# Side-chain replacements in a minibinder against a DUF1828 domain-containing protein

A helical tryptophan, flanked in sequence by an arginine and an alanine, marked one end of the site on the target, a DUF1828 domain-containing protein from Snodgrassella. A 66-residue minibinder laid two helices across this largely helical surface.

Target sequence: MTNNEELTLTEDDWEIERRDDGRILLFSPYKIVSGENFCLFLTVNDEEFYLTDDNYVAMTFSQRGWDIPEEVIDELNSWASAKYKYARLTSSGEIIASSGSGNRWALLIAVNEARLLATLMRVKYYIRNRKDLCRTLLQDGL

Starting binder sequence: MKDMSAEELLKIIEKLVDEIQDIKSEIYKKIDNNDGKDDEDIEKLMVKVWRLEKILFKIVDEFIEQ

Predicted starting complex, target first:
Amino acid sequence: MTNNEELTLTEDDWEIERRDDGRILLFSPYKIVSGENFCLFLTVNDEEFYLTDDNYVAMTFSQRGWDIPEEVIDELNSWASAKYKYARLTSSGEIIASSGSGNRWALLIAVNEARLLATLMRVKYYIRNRKDLCRTLLQDGL
Amino acid sequence: MKDMSAEELLKIIEKLVDEIQDIKSEIYKKIDNNDGKDDEDIEKLMVKVWRLEKILFKIVDEFIEQ
């Protein structure tokens, strides 16, 4: 029952692992800044589901000396509010996504939105260390 | 000038996200109708979403790695 299962969320397969705490781990082929794979924890109720990265992406940045600034979180959340249906960041930079229905298509969209937020955080991290890029990046593209 | 600037990257991201959101809006309409016969159509739309996201992620990865 604990066999890894593949989810087709992109052309690359995600793996599924049932956890002892009742959550489902979605293990992606995509890398985060630590070189580890991006992962999401899924909680399912009868009528809704909830995704979180358990604040892990933000923690990997903190371990590398970058505590994500509040203004970056606010900027990405303004993007998420305007462009995404499900995914957002908490005030600590935790990636979350939820749906008011257990529809599997909404889950697939939510996973893709969470993955994109992780990608944008990675962009913000890399550009923070390059002064010529930091001056212009995303300032006007809010 | 040949190098991708932060502004150019942002414009590409916004354009791709807008295209993706248009497809997602159509998926939502089909989910709301929920008669079960739309699943094949929704899957085709999701493939388009995945294809666009792969392009977006590749562009971002190349920008970061360079």

All structures and binding effects, however plausible, were computed rather than measured. Each trial was compared with the template, the best design up to that point. Replacements always refer to the binder.

## Trial 1

K11A, V17Y and W50Y replaced a lysine with no stable target contact, a valine against target Trp79 and a tryptophan against target Thr10. The variant was a far poorer predicted binder and could not be placed reliably, leaving no contacts to explain the loss.

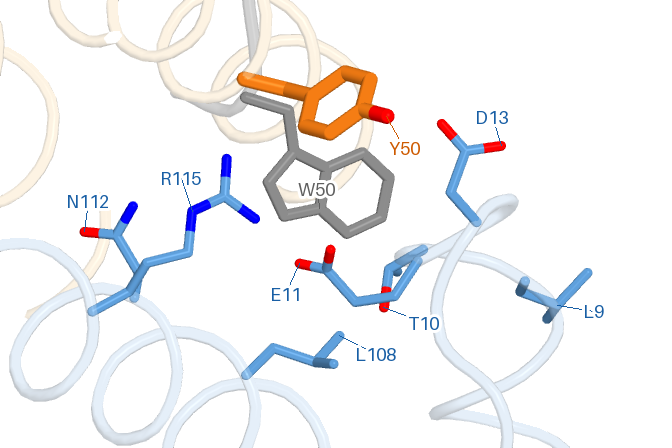
W50Y near target Thr10, Glu11 and Asn112, with the old side chain gray, the new one orange and target residues blue. Only one of the repeated predictions is pictured each time, with dashes for its possible hydrogen bonds; the text counts only contacts that most of the models share.

## Trial 2

L10Y and I31N changed helix 1 residues resting on target Leu137 and Trp105, respectively. In helix 2, F57L altered packing against target Tyr30, Arg115 and Thr119, and I64P against Arg122 and Tyr126. The set was predicted to weaken binding.

Binder Tyr10 met target Ile127, and binder Asn31 hydrogen-bonded to target Asn103. The new leucine lost target Arg115 and the proline lost Arg122, so reduced packing and proline's poor fit in helices may have outweighed the gains.

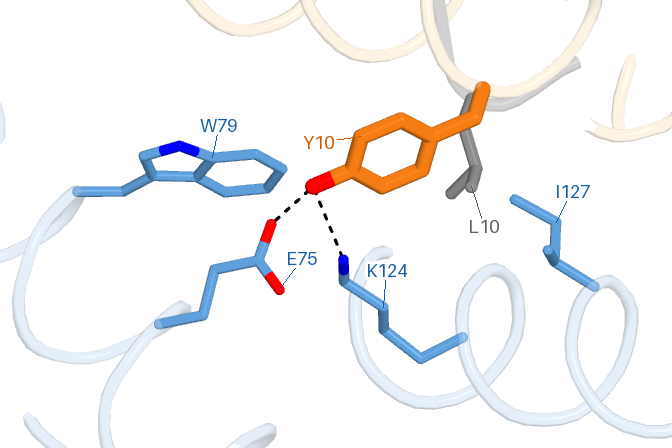
L10Y near target Trp79, Lys124 and Ile127, with the old binder laid onto the new pose.

## Trial 3

L9Q, I31V and F63E changed residues that grazed target Val123 and packed against Trp105 and Ile127, respectively. The design scored far below the template, with no dependable pose. Trading hydrophobic surface for smaller or polar groups was a possible cause.

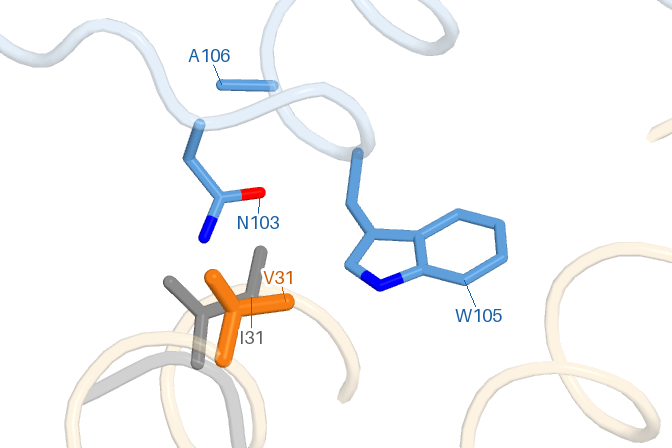
I31V near target Asn103, Trp105 and Ala106, with the variant laid onto the template's pose.

## Trial 4

L9A and L10M altered leucines beside target Val123 and Leu137. E14P and Q21R replaced partners of target Lys83, one salt-bridged to it and the other hydrogen-bonded to its backbone. Predicted binding weakened sharply, and the binder's position became uncertain. Proline cannot form the salt bridge and may also have distorted helix 1.

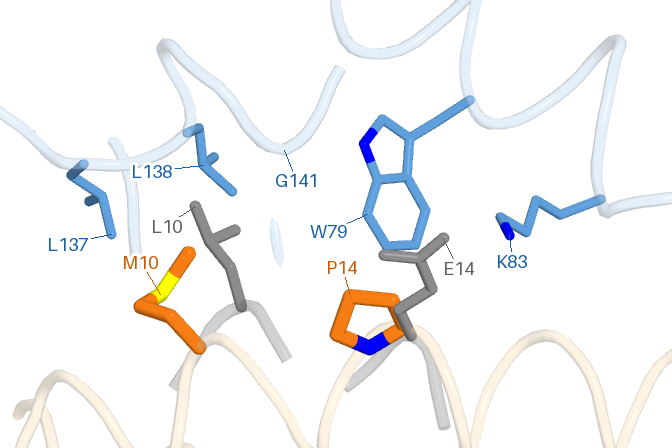
L10M and E14P near target Trp79, Lys83 and Leu137, with the variant laid onto the template's pose.

## Trial 5

A6P, D18A, I42Q and W50R affected, respectively, a light touch on target Leu133, a salt bridge to Lys83, and packing against Trp105 and Thr10. This was a much poorer predicted binder, lacking a credible placement. Disturbing both helices' contacts could have been responsible.

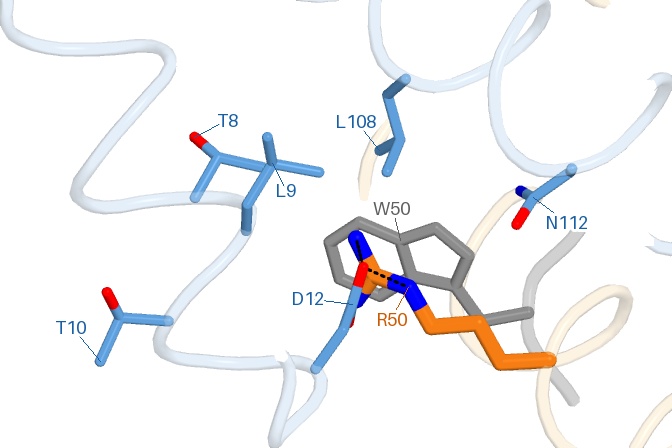
W50R near target Thr10, Asp12 and Asn112.

## Trial 6

In helix 2, E53M replaced a glutamate hydrogen-bonded to target Asn112, F63L a phenylalanine against target Ile127, and I64Q an isoleucine against target Arg122 and Tyr126. The variant scored far above the template and took its place.

Binder Met53 lay against target Arg115 and Leu116, where a flexible nonpolar chain plausibly fitted better than a carboxylate. Binder Leu63 met target Tyr126, and binder Gln64 hydrogen-bonded to target Arg122. Binder Asp39 and Lys54 also gained salt bridges to target Arg104 and Asp12. No replacement could be credited alone.

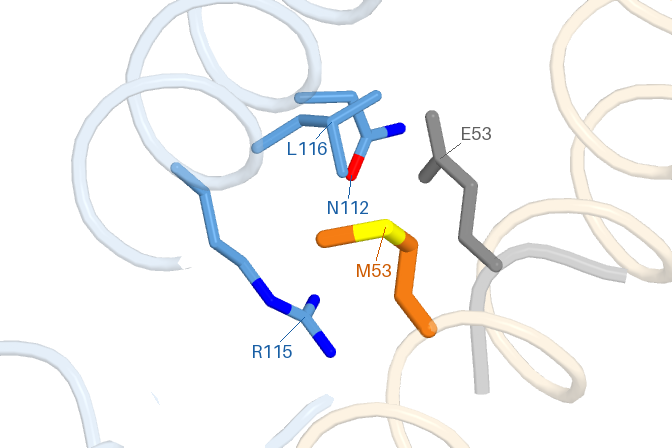
E53M near target Asn112, Arg115 and Leu116.

## Trial 7

A6Q and I13H changed residues against target Tyr126 and Val123, and F57H a ring against Tyr30 and Lys31. Together they were predicted to weaken binding greatly. Binder Gln6 and His57 hydrogen-bonded to target Tyr126 and Thr119, while binder His13 kept the valine contact. The new bonds may not have repaid the cost of removing polar groups from water.

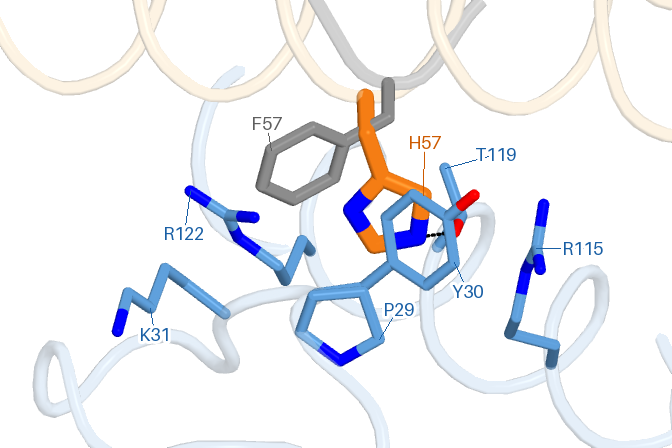
F57H near target Tyr30, Lys31 and Thr119.

## Trial 8

A6W, L63A and Q66D all changed neighbors of target Tyr126, the last only a marginal one. The result scored far below the template and had no trustworthy pose. Crowding from tryptophan or a gap left by alanine might have been the cause.

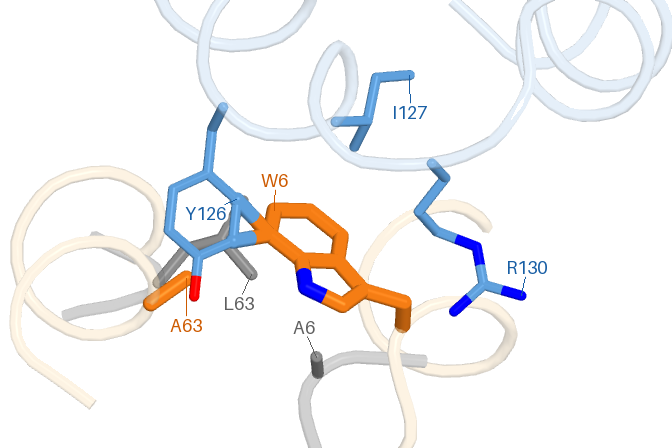
A6W and L63A near target Tyr126, Ile127 and Arg130.

## Trial 9

K24W replaced a lysine skimming target Tyr84, Asn112, Glu113 and Leu116. F57M, D61K and Q66L affected packing against target Tyr30 and Lys31, a salt bridge to Arg122 and a faint contact with Tyr126, respectively. A far poorer predicted binder resulted.

Binder Trp24 packed against target Tyr84, Ile109, Asn112 and Glu113, but binder Met57 retained only target Tyr30, and binder Lys61 and Leu66 had no lasting partners. Reversing the charge opposite the arginine probably contributed.

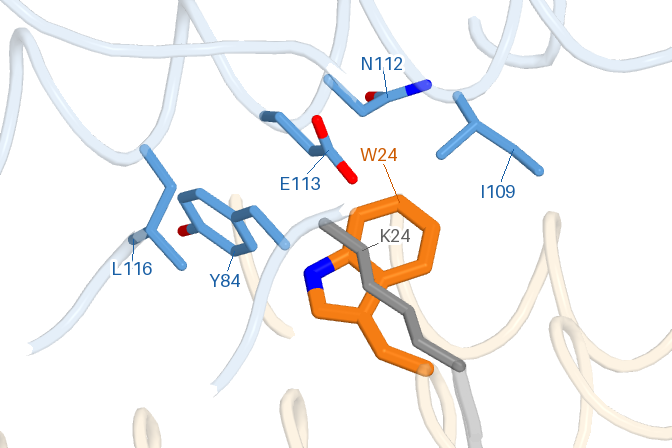
K24W near target Tyr84, Ile109, Asn112 and Glu113.

## Trial 10

I42F changed a contact with target Trp105, M53Y those with Arg115 and Leu116, and F57I those with Tyr30 and Lys31. The variant scored about level with the template, which was retained.

Binder Phe42 added target Leu108. Binder Tyr53 reached target Tyr30 and Arg115 and hydrogen-bonded to Thr119, whereas binder Ile57 made only glancing contacts. The tyrosine may have compensated for the ring removed one helical turn away.

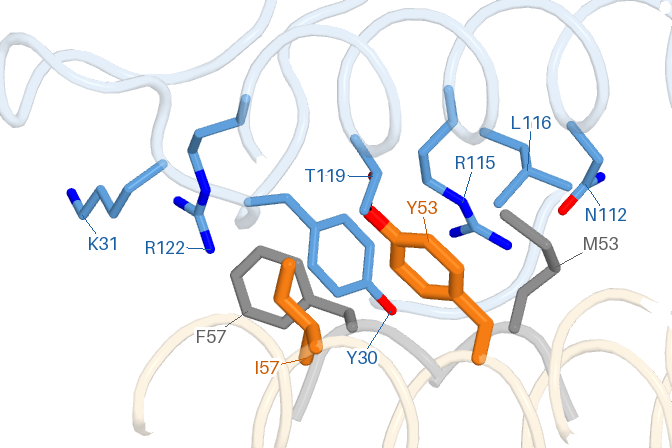
M53Y and F57I near target Tyr30, Arg115 and Thr119.

## Trial 11

I20V and I27F altered light contacts with target Leu116 and Ile109. D39Q replaced an aspartate that salt-bridged to target Arg104 and hydrogen-bonded to Trp105. Binding was predicted to be much weaker, and no reliable complex emerged. The lost charge or the bulkier ring could have been to blame.

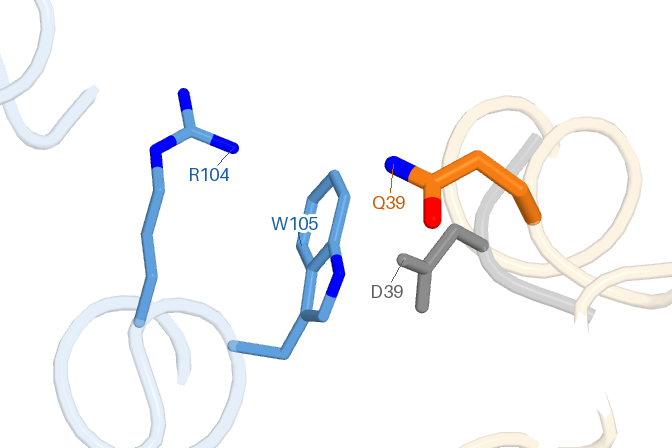
D39Q near target Arg104 and Trp105.

## Trial 12

L10F and E43S changed residues against target Ile127 and Trp105, and F57R the ring against Tyr30 and Lys31. The design scored far below the template. Binder Phe10 spread across target Val123, Ile127 and Leu137, and the serine kept the tryptophan contact. Binder Arg57 met target Pro29 and Tyr30, but its charge may have been unwelcome near the target's basic side chains.

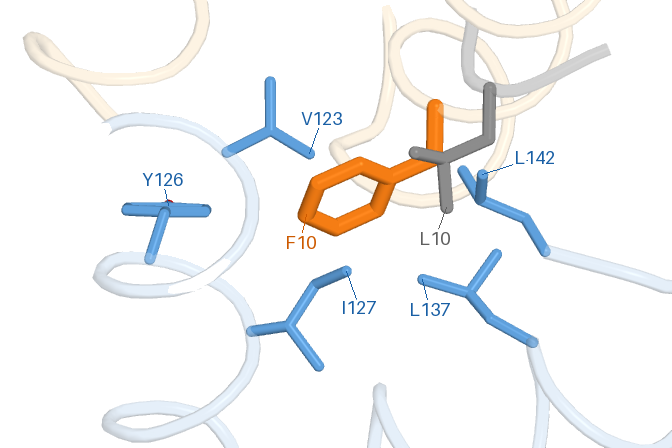
L10F near target Val123, Ile127 and Leu137.

## Trial 13

Q21D replaced a glutamine against target Lys83 and Tyr84. In helix 2, I42M changed packing against target Trp105, M46F against Leu108 and Ile109, and W50Y against Leu108 and Asn112. The variant was a better predicted binder and became the template.

Binder Phe46 spanned target Trp105, Leu108 and Ile109, with binder Met42 also on the tryptophan. Binder Tyr50 met target Glu11 and Asn112, while binder Asp21 made only slight contacts. Fuller coverage of the hydrophobic patch was a plausible reason, although no replacement was tested alone.

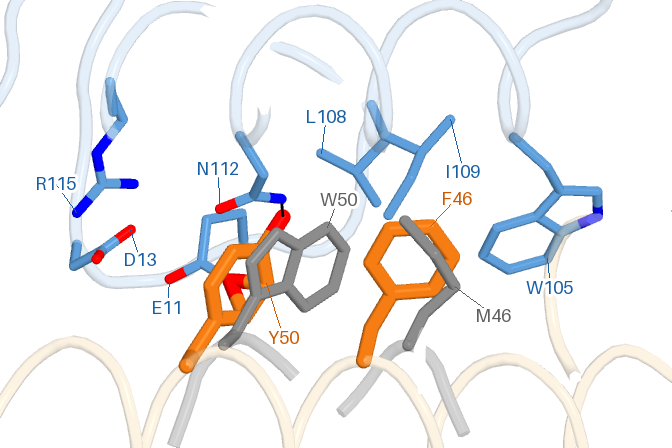
W50Y and M46F near target Glu11, Trp105, Leu108, Ile109 and Asn112.

## Trial 14

A6F changed an alanine brushing target Arg130 and Leu133, V17P the valine on target Trp79, and D21Y an aspartate grazing target Trp79, Lys83 and Tyr84. The combination was predicted to weaken binding severely. The phenylalanine engaged target Ile127, Arg130 and Leu133, the proline Trp79, and the tyrosine Lys83. These contacts did not explain the loss, but a proline midway along helix 1 might.

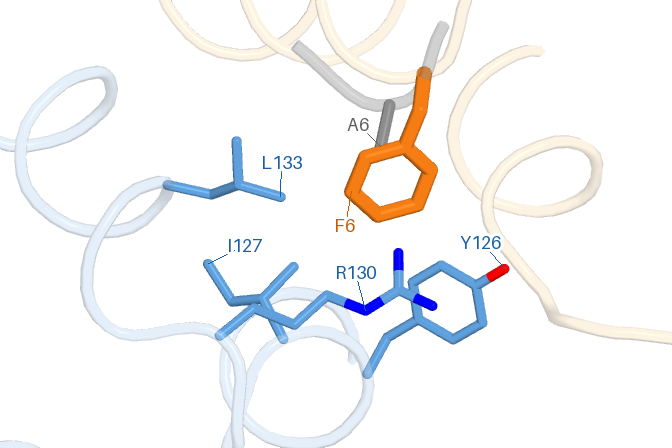
A6F near target Ile127, Arg130 and Leu133.

## Trial 15

L56D, D61G and Q64I affected packing against target Thr119, the salt bridge to Arg122 and a hydrogen bond to Tyr126, respectively. The design scored far below the template, with its placement unresolved. A buried charge, lost polar bonds and a helix loosened by glycine were all possible causes.

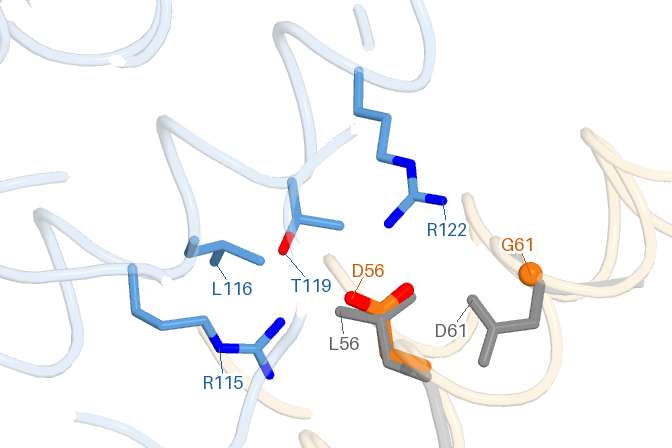
L56D and D61G near target Leu116, Thr119 and Arg122.

## Trial 16

L10P replaced a leucine against target Ile127 and Leu133, and E14Y a glutamate near the like-charged target Asp140. Y28N removed a ring that lay against target Lys85 and Ile109 and hydrogen-bonded to Glu113. The variant was a poorer predicted binder.

In a shifted pose, binder Tyr14 met target Trp79 and Leu120, but binder Pro10 kept only target Ile127, and binder Asn28 scarcely reached the surface. Those losses, perhaps with helix strain, seemed to outweigh relief of the repulsion.

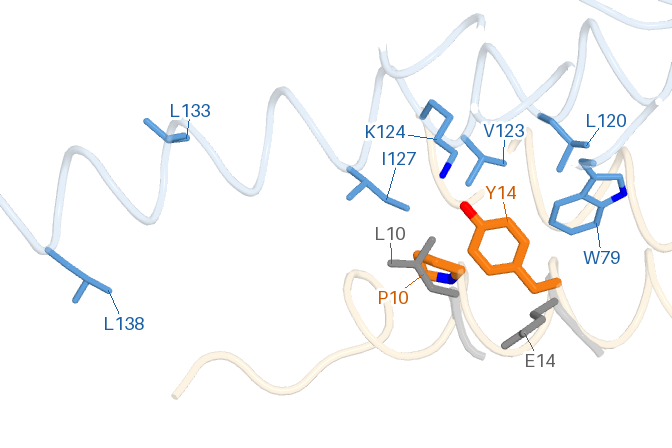
E14Y and L10P near target Trp79, Leu120, Ile127 and Leu133.

## Trial 17

V17Y, K24A and G36P changed residues that rested on target Trp79, rested on Ile109 and brushed Trp105, respectively. They were predicted to strengthen binding and were carried forward.

Binder Tyr17 packed among target Trp79, Leu116 and Leu120 and hydrogen-bonded to both leucines' backbone. Binder Ala24 and Pro36 made little or no contact. The tyrosine offered a likely but unproven explanation: V17Y had also been part of the large loss in trial 1, so any benefit may have depended on its surroundings.

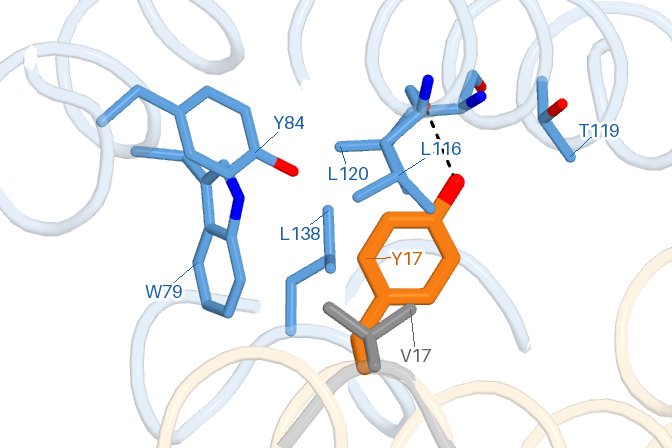
V17Y near target Trp79, Leu116 and Leu120.

## Trial 18

D32Y replaced an aspartate salt-bridged to target Lys85, E43D a glutamate against target Trp105, and K54E a lysine bonded to both the side chain and backbone of target Glu11. The variant scored far below the template and gave no convincing pose. Removing the charge pairs and setting an acid opposite an acid probably contributed.

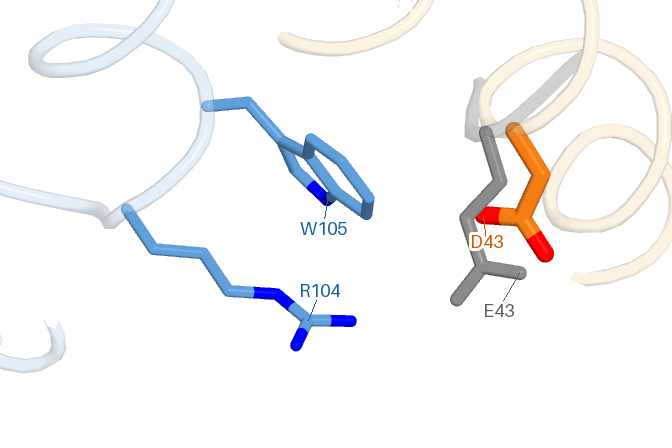
E43D near target Arg104 and Trp105, with the variant laid onto the template's pose.

## What the target favored

The best design combined the replacements from trials 6, 13 and 17. It was a far better predicted binder than the start, with a confidently modelled interface.

Final binder sequence: MKDMSAEELLKIIEKLYDEIDDIASEIYKKIDNNDPKDDEDMEKLFVKVYRLMKILFKIVDELQEQ

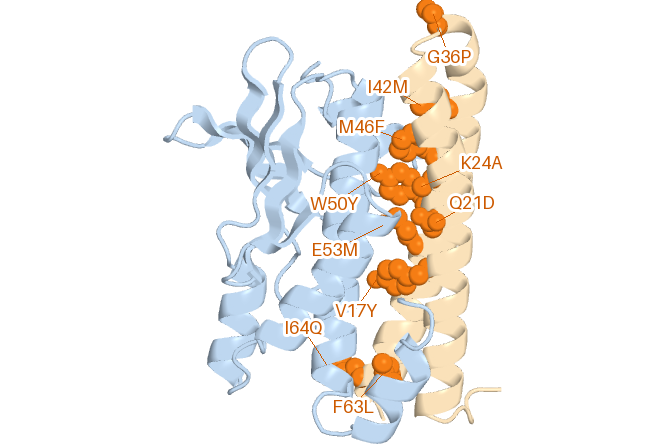
The final complex, with the target pale blue, the binder pale orange and side chains differing from the start as orange spheres.

The predictions favored broad nonpolar coverage, although grouped replacements left each position's role an inference. On binder helix 1, this meant leucine at 10 against target Ile127, Leu133 and Leu137, with tyrosines at 17 and 28 combining packing and hydrogen bonds. Binder Ile31, Met42 and Phe46 surrounded target Trp105. Farther along helix 2, binder Met53, Leu56, Val60 and Leu63 followed the target helix from Asn112 to Ile127. Target Tyr30 appeared to prefer a large aromatic neighbor, either binder Phe57 or a tyrosine at binder position 53.

Around this core, the predictions favored complementary charges: binder acids at 21, 32, 39 and 61 facing target Lys83, Lys85, Arg104 and Arg122, respectively, and binder Lys54 facing target Glu11. They disfavored sets that reversed paired charges, put histidine or arginine at binder position 57 or acids at 56 or 63, or introduced helical prolines, with binder Pro36 the exception. Added bulk or hydrogen bonds seldom appeared to offset damage to established contacts.